# Designing a nanobody against a bacterial thioredoxin family protein

The target, a bacterial thioredoxin family protein: MSLAVIKFSSEECGICHKMSFYDKKVAEELGLEFIDVKMQDTTAYRKYRKILLTQYPDKSEMGWPTYIICNSPEGEFQIVGEVKGGHPKGEFRSRLQEVLDSTGNQN

The starting nanobody, numbered sequentially rather than by an antibody scheme: EVQLVESGGGLVQAGGSLRLSCAASGSISSIDIMGWYRQAPGKQRVVVASILSSGGAKYSNSVKGRFTISRDNAKNTVYLQMNSLKPEDTAVYYCWLFLNNMRQYWGQGTQVTVSS

The two are predicted to dock like this:
């Protein structure tokens, strides 16, 4: 199963900026496509957030950063995992790995 | 607790230069990232430049080629050399850092005003 990570972020968010030093590289090393959606890019942000909230209305109160792990990020996608907030590099990797492990084991 | 002390702000004519400094003090563990944000009147605070302890730096597109960030790890101090200043660089500049434990700290800000 090919999965993607959508990062919902803001340019004013310091945690989002710190994560940018490693979040994309870590995701790609784990075989995940990485899509960074910044609030200031209103076209992309509206698109992905609308798709997300239409299918998962309970995500309306998510903070920054929020990482949504999903299949088919450009269409009807299914959330298979979520990482809320920022984490040190090693912990971020472990959280993404847990999502990958549960997807392979639970299906 | 960590305190950040900024200096070097002021009034300068367009085309001029300023050098900002920020020293971190207090209960400091390893500092991961240091940097500068700025906030112009009525605007959101945005990153200007940031630098890892290893020396790797990032710059916003609006300042590339004009600003240089550096740090002195022994003094826990970050610098921002601002050359070729423009009126649109007018803002409050905030020193900013993260410790390796994800604790984030902000300075009180220093005003930079660039007159035309």
């Amino acid at each position: 199963m090919s999965l993607a990570v959508i990062k919902f972020s803001s340019e004013e968010c310091g945690i989002c900026h710190k994560m940018s030093f490693y979040d994309k590289k870590v995701a790609e090393e784990l075989g995940l496509e990485f899509i960074d959606v910044k609030m200031q890019d209103t076209t992309a942000y509206r698109k992905y957030r609308k798709i997300l909230l239409t299918q998962y209305p309970d995500k309306s109160e998510m903070g920054w950063p929020t990482y949504i792990i999903c299949n088919s990020p450009e269409g009807e996608f299914q959330i298979v995992g979520e990482v809320k907030g920022g984490h040190p590099k090693g912990e971020f990797r472990s959280r993404l790995q847990e999502v990958l492990d549960s997807t392979g084991n639970q299906n | 607790e960590v305190q950040l002390v900024e200096s070097g702000g002021g009034l300068v004519q367009a085309g001029g230069s300023l050098r900002l400094s920020c020293a971190a003090s207090g209960s400091i563990s390893s500092i991961d990232i240091m940097g500068w944000y700025r906030q112009a009147p009525g605007k959101q605070r945005v990153v200007v430049a940031s630098i890892l302890s290893s020396g790797g730096a990032k710059y916003s597109n609006s300042v590339k080629g004009r600003f240089t960030i550096s740090r002195d790890n022994a003094k826990n101090t970050v610098y921002l050399q601002m050359n070729s200043l423009k009126p649109e660089d007018t803002a409050v500049y905030y020193c900013w850092l993260f410790l390796n434990n994800m604790r984030q700290y902000w300075g009180q800000g220093t005003q930079v005003t660039v007159s035309s």

None of these binders has been made or tested, so every structure and every effect on binding is a computed prediction.

## 1. Positions 33 and 104

Before I order a binder with I to V at position 33 and Q to E at position 104, tell me: do they hurt binding?

No, they are predicted to help, and this mutant becomes the best design so far. In CDR1, the smaller V33 keeps isoleucine's contact with target F21 but loses that with target K18. In CDR3, E104 only grazes target G14 and I15, as glutamine does. These contacts do not explain the gain, and neither substitution can be credited separately.

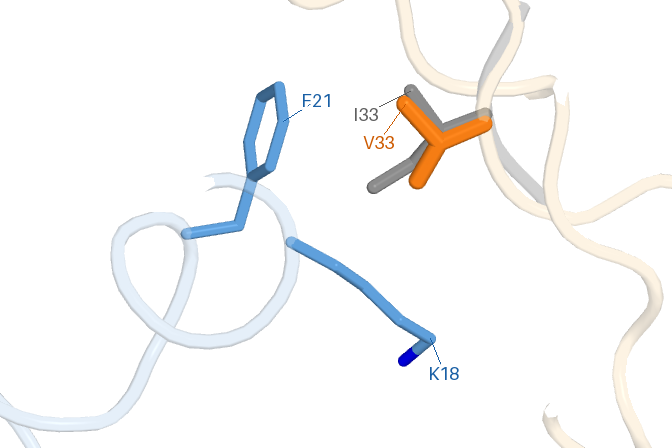
I to V at position 33 beside target K18 and F21, with the old side chain gray, the new one orange and target residues blue. Each close-up shows one of several predicted models, with close polar atoms joined by dashes; only those that persist from model to model count as bonds in the text.

## 2. Position 104

How would you classify E to L at position 104: enhancing, neutral or detrimental?

Strongly detrimental to predicted affinity, so E104 stays. Glutamate only brushes target G14 and I15, yet with leucine the binder has no reliable modelled pose. Its charge or polarity may matter more than that light contact suggests.

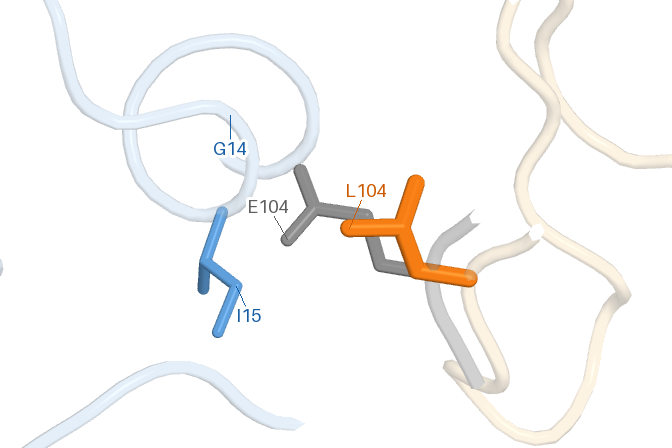
E to L at position 104, near target G14 and I15.

## 3. Position 32

Briefly, what does D to T at position 32 do to binding?

It greatly impairs predicted binding and is dropped. D32, in CDR1, forms a salt bridge with target K18, whereas the threonine mutant cannot be placed with confidence. A neutral hydroxyl is probably a poor replacement for a negative charge beside this lysine.

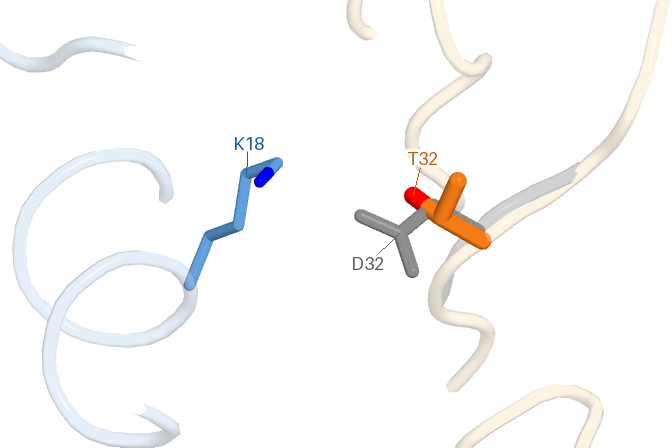
D to T at position 32 beside target K18, with the mutant laid onto the earlier design's pose.

## 4. Positions 52 and 98

Before L to Y at position 52 and F to L at position 98 go on the order sheet, do they hurt binding?

Yes, predicted binding suffers badly, and neither is kept. In the best design so far, L52 in CDR2 rests on target F21, and F98 in CDR3 lies against target G14, I15 and K18. The mutant has no dependable pose. The bulkier tyrosine might crowd F21, but either substitution could be responsible.

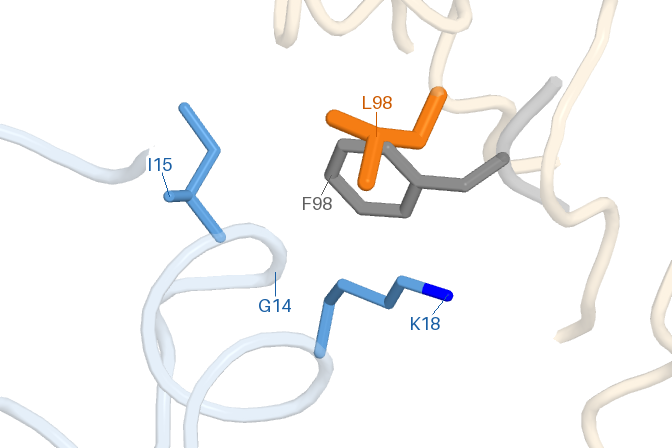
F to L at position 98, with target G14, I15 and K18.

## 5. Positions 33 and 56

Is V to I at position 33, together with G to R at position 56, enhancing, neutral or detrimental?

Detrimental to computed affinity, so both are discarded. I33 regains contact with target K18 while still touching F21. In CDR2, R56 hydrogen bonds to the backbone of target F21, which glycine hardly reaches. The added contacts leave the loss unexplained, and show that touching more of the target need not improve a design.

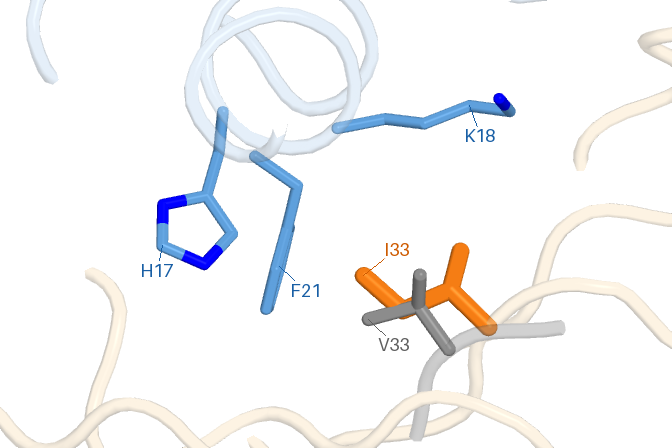
V to I at position 33, with target H17, K18 and F21.

## 6. Position 32

In short, how does D to E at position 32 affect binding?

It has essentially no predicted effect, and D32 stays. Glutamate preserves the salt bridge to target K18, and binder W96 also comes against that lysine. Set beside the threonine mutant, this suggests that charge matters more here than exact length.

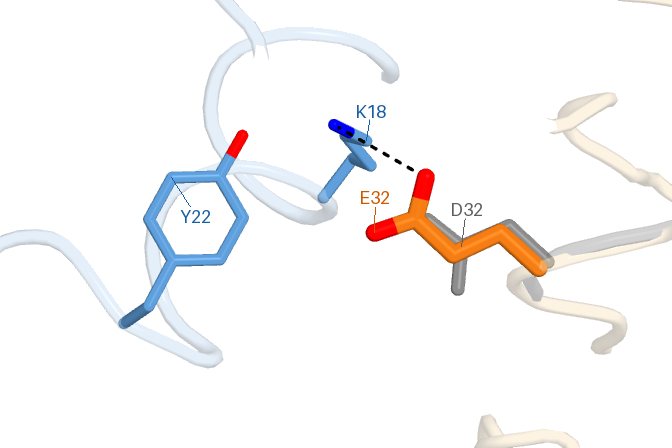
D to E at position 32, with target K18 and Y22.

## 7. Position 104

Before I order E to R at position 104, should I expect it to hurt binding?

Yes, predicted binding falls sharply, so it is not kept. Glutamate lies lightly against target G14 and I15, while arginine leaves the binder without a convincing pose. Reversing the charge may be unfavorable on a surface that includes target K18, and the extra bulk could also contribute.

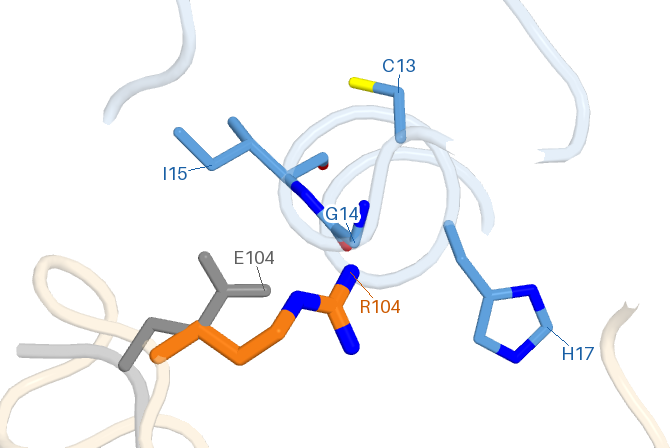
E to R at position 104 near target C13, G14, I15 and H17, with the mutant laid onto the earlier design's pose.

## 8. Position 98

Would you call F to T at position 98 enhancing, neutral or detrimental?

Strongly enhancing in the prediction, and T98 joins V33 and E104 in the best design so far. Phenylalanine spans target G14, I15 and K18, whereas threonine rests only on K18. Binder M102 and E104 now both pack against target I15. Replacing the large ring with a small polar side chain plausibly lets the rest of CDR3 settle against the target helix.

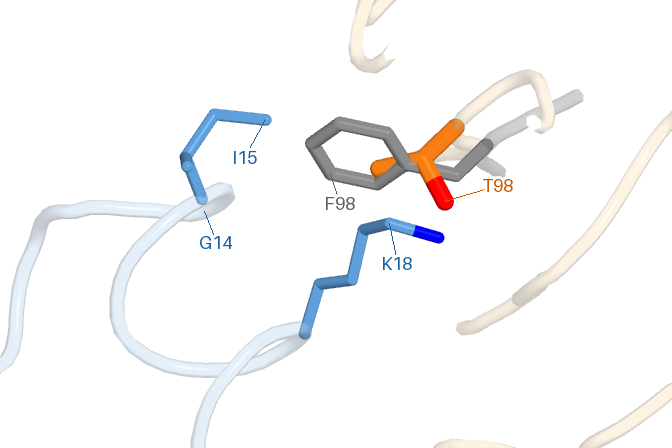
F to T at position 98, with target G14, I15 and K18.

## 9. Positions 32 and 33

Briefly, what do D to T at position 32 and V to T at position 33 do to binding?

They severely impair modelled binding, and both are dropped. In the best design so far, D32 pairs with target K18, and V33 now touches both K18 and F21. The mutant yields no trustworthy pose. Losing the charge may be enough, since T32 alone is very damaging in mutant 3, so the effect of T33 remains unknown.

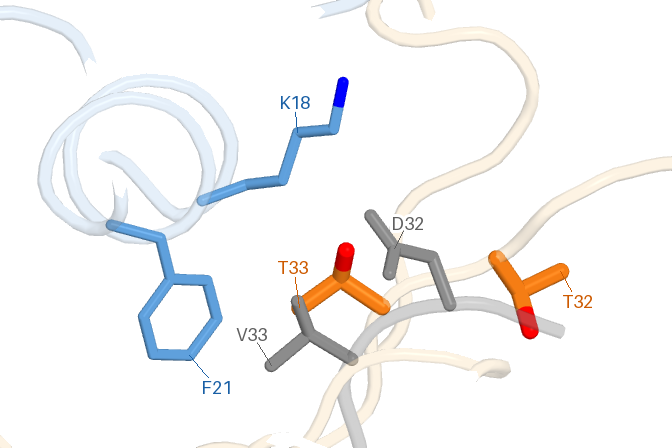
D to T at position 32 and V to T at position 33, with target K18 and F21.

## 10. Position 96

Before W to F at position 96 goes on the order sheet, does it hurt binding?

Yes, predicted binding suffers, and W96 stays. This CDR3 tryptophan covers target G14 and H17, while phenylalanine only skims H17. Elsewhere, binder Y37 gains contact with target E12, and binder E104 hydrogen bonds to the backbone of target I15. These gains apparently cannot make up for losing the broader ring.

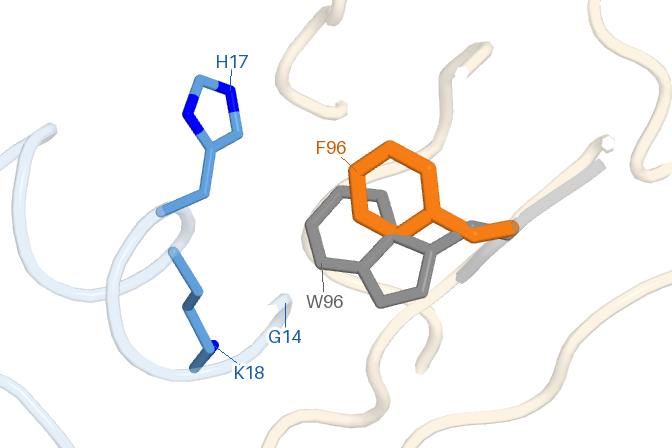
W to F at position 96, with target G14, H17 and K18.

## 11. Position 104

Is E to S at position 104 enhancing, neutral or detrimental for affinity?

It is predicted to be highly detrimental and is discarded. E104 now sits against target I15, which the short serine scarcely reaches. Serine is polar, so polarity alone seems insufficient. The loss may reflect both the shorter reach and the missing charge.

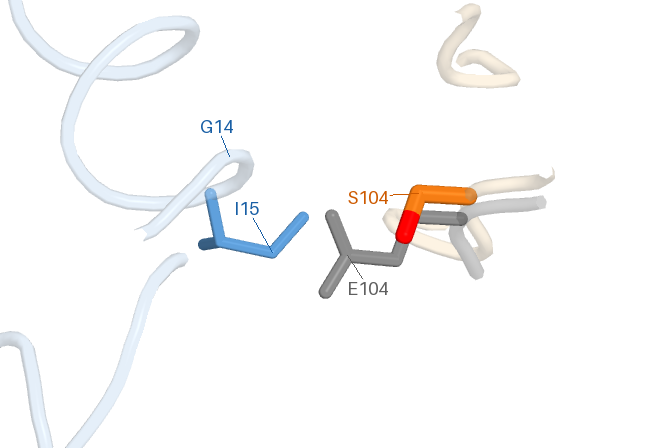
E to S at position 104, with target G14 and I15.

## 12. Position 52

How does L to P at position 52 affect binding?

Predicted binding is about the same, so L52 remains. Proline packs against target F21 as leucine does. Its compact nonpolar ring seems an adequate partner for the aromatic side chain, despite the constraint it puts on the CDR2 backbone.

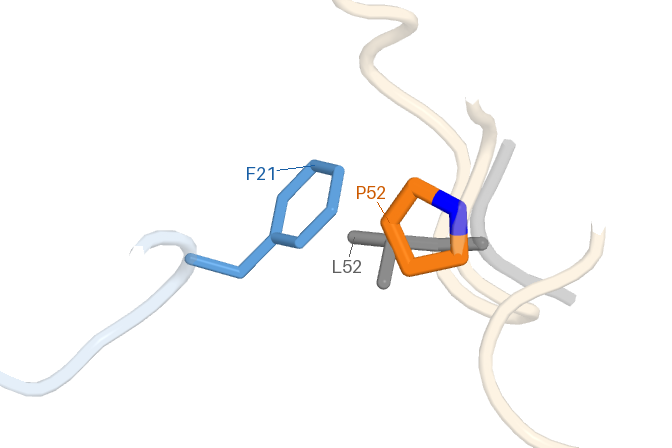
L to P at position 52, beside target F21.

## 13. Positions 96 and 100

Before I order W to I at position 96 with N to V at position 100, tell me: do they hurt binding?

Yes, computed binding suffers greatly, and neither is kept. Tryptophan's packing against target G14 and H17 disappears, and isoleucine finds no lasting contact. Position 100, in CDR3, only brushes target P88 with either side chain. Losing the tryptophan is the likelier cause, in line with mutant 10, although V100 may contribute.

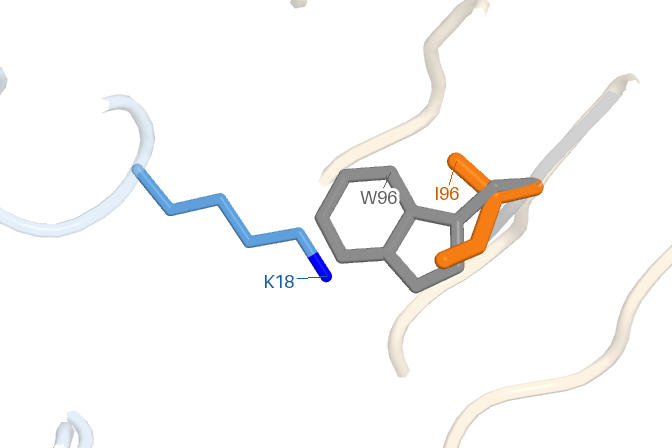
W to I at position 96, with target K18 and the old binder laid onto the new pose.

## 14. Positions 32 and 100

How would you classify D to N at position 32 with N to V at position 100: enhancing, neutral or detrimental?

Very detrimental to expected affinity, so both are dropped. Beforehand, D32 pairs with target K18 and N100 grazes target P88. Afterwards, the binder cannot be placed reliably. Asparagine resembles aspartate in shape but is neutral, which again points to charge, though the second substitution prevents a clean comparison.

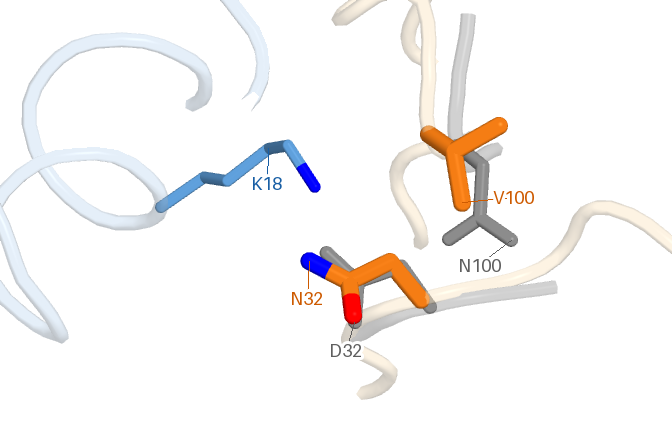
D to N at position 32 and N to V at position 100, with target K18 and the mutant laid onto the earlier design's pose.

## 15. Positions 33 and 52

Briefly, what do V to P at position 33 and L to I at position 52 do to binding?

They have little predicted effect, and the best design so far is unchanged. P33 keeps the contacts with target K18 and F21, and I52 stays on F21. Binder D32 trades its salt bridge to K18 for a backbone hydrogen bond, and binder T98 gains a hydrogen bond to the same lysine. Binder K58 loses its hydrogen bonds to target S20. The new bonds may offset the losses, and D32 still carries its charge near K18.

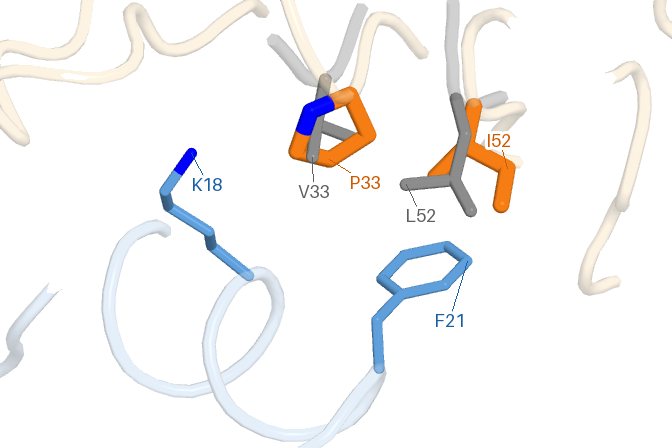
V to P at position 33 and L to I at position 52, with target K18 and F21.

## 16. Position 52

Before I put L to V at position 52 on the order sheet, does it hurt binding?

No, it is predicted to be essentially neutral, and L52 stays. The shorter valine still reaches target F21. Binder K58 again loses its hydrogen bonds to the side chain and backbone of target S20, which suggests that they contribute little.

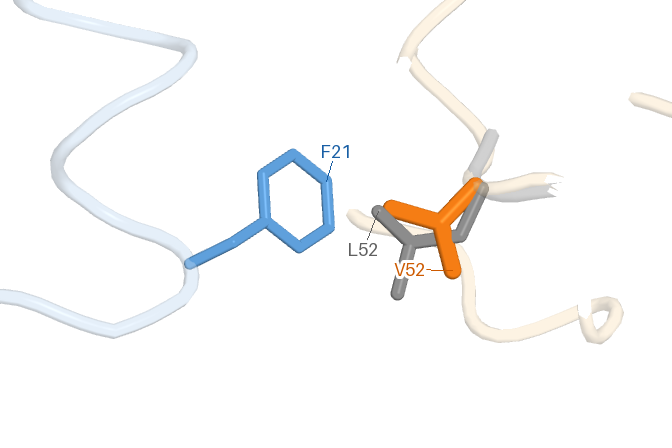
L to V at position 52, beside target F21.

## 17. Position 104

Would you call E to D at position 104 enhancing, neutral or detrimental?

Detrimental to modelled affinity, so E104 remains. Both acids pack against target I15, so the contacts do not explain the difference. The loss is milder than with serine, leucine or arginine, suggesting that negative charge helps and that glutamate's extra length places it better.

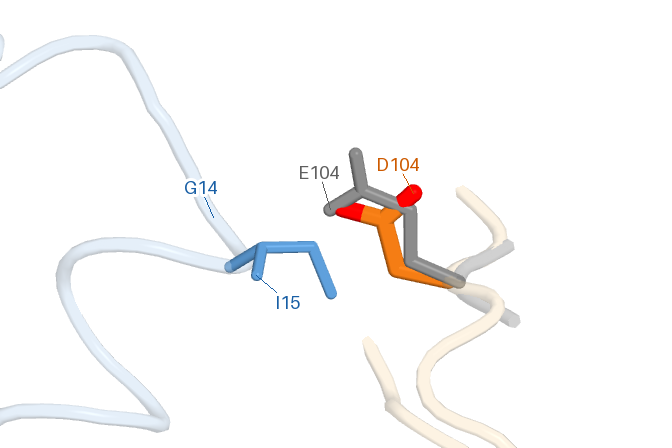
E to D at position 104, with target G14 and I15.

## 18. Positions 100 and 102

In short, how do N to L at position 100 and M to Y at position 102 affect binding?

They greatly impair predicted binding, and neither is kept. Position 100 swaps a faint contact with target P88 for one with K18. M102, in CDR3, nestles among target I15, K18, G86, H87 and P88, while tyrosine only grazes I15 and K18. Binder K58 also loses a hydrogen bond to target S20. A rigid ring probably fits less well than flexible methionine, but the two substitutions cannot be separated.

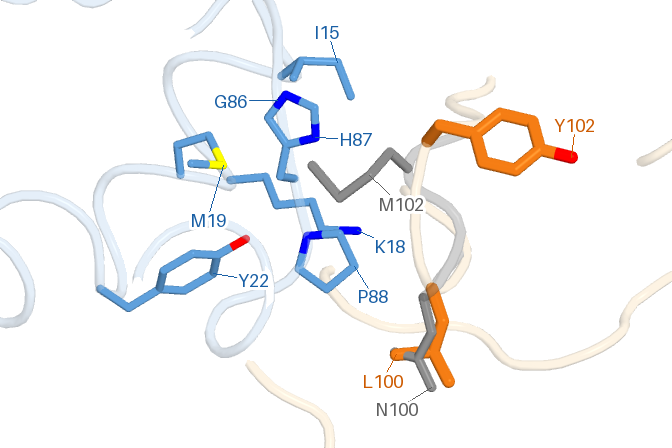
N to L at position 100 and M to Y at position 102, with target I15, K18, M19, Y22, G86, H87 and P88.

## What this target wants from a binder

The best design overall is mutant 8, which carries I to V at position 33, F to T at position 98 and Q to E at position 104. It is predicted to bind far better than the start, and its interface is modelled with moderate confidence.

Its sequence: EVQLVESGGGLVQAGGSLRLSCAASGSISSIDVMGWYRQAPGKQRVVVASILSSGGAKYSNSVKGRFTISRDNAKNTVYLQMNSLKPEDTAVYYCWLTLNNMREYWGQGTQVTVSS

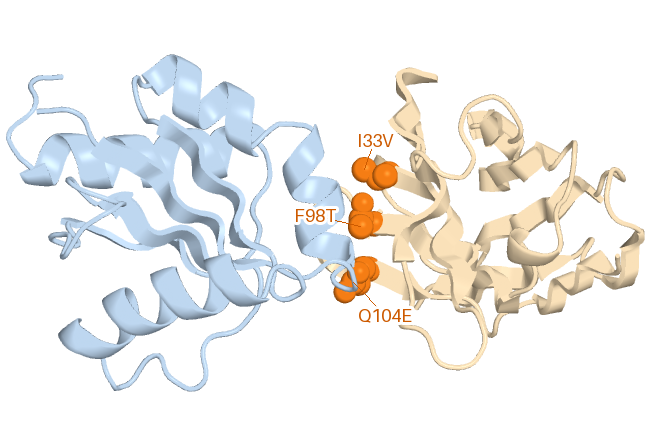
The final complex, with the target pale blue, the binder pale orange and side chains that differ from the start as orange spheres.

The predictions favor a binder that fits closely against the target's helical stretch from G14 to F21, with an acid at each of positions 32 and 104. Either D or E serves at 32, opposite target K18, while E is preferred at 104, beside target I15. In CDR3, they also favor a broad tryptophan at 96 over target G14 and H17, threonine over phenylalanine at 98, and probably a flexible methionine at 102 reaching the target loop from G86 to P88.

Around target F21 the predictions are more permissive, accepting modest nonpolar side chains: L, V or P at binder position 52, or I52 together with P33 in place of V33. Binder K58's hydrogen bonds to target S20 appear dispensable. Binder Q44 meets target E12 and Q40, and binder V47 and S50 meet target H17, but no mutant probes their importance.

The predictions argue against removing either negative charge or shrinking W96. Tyrosine at 52 or 102 also deserves caution, although each appears only alongside another substitution.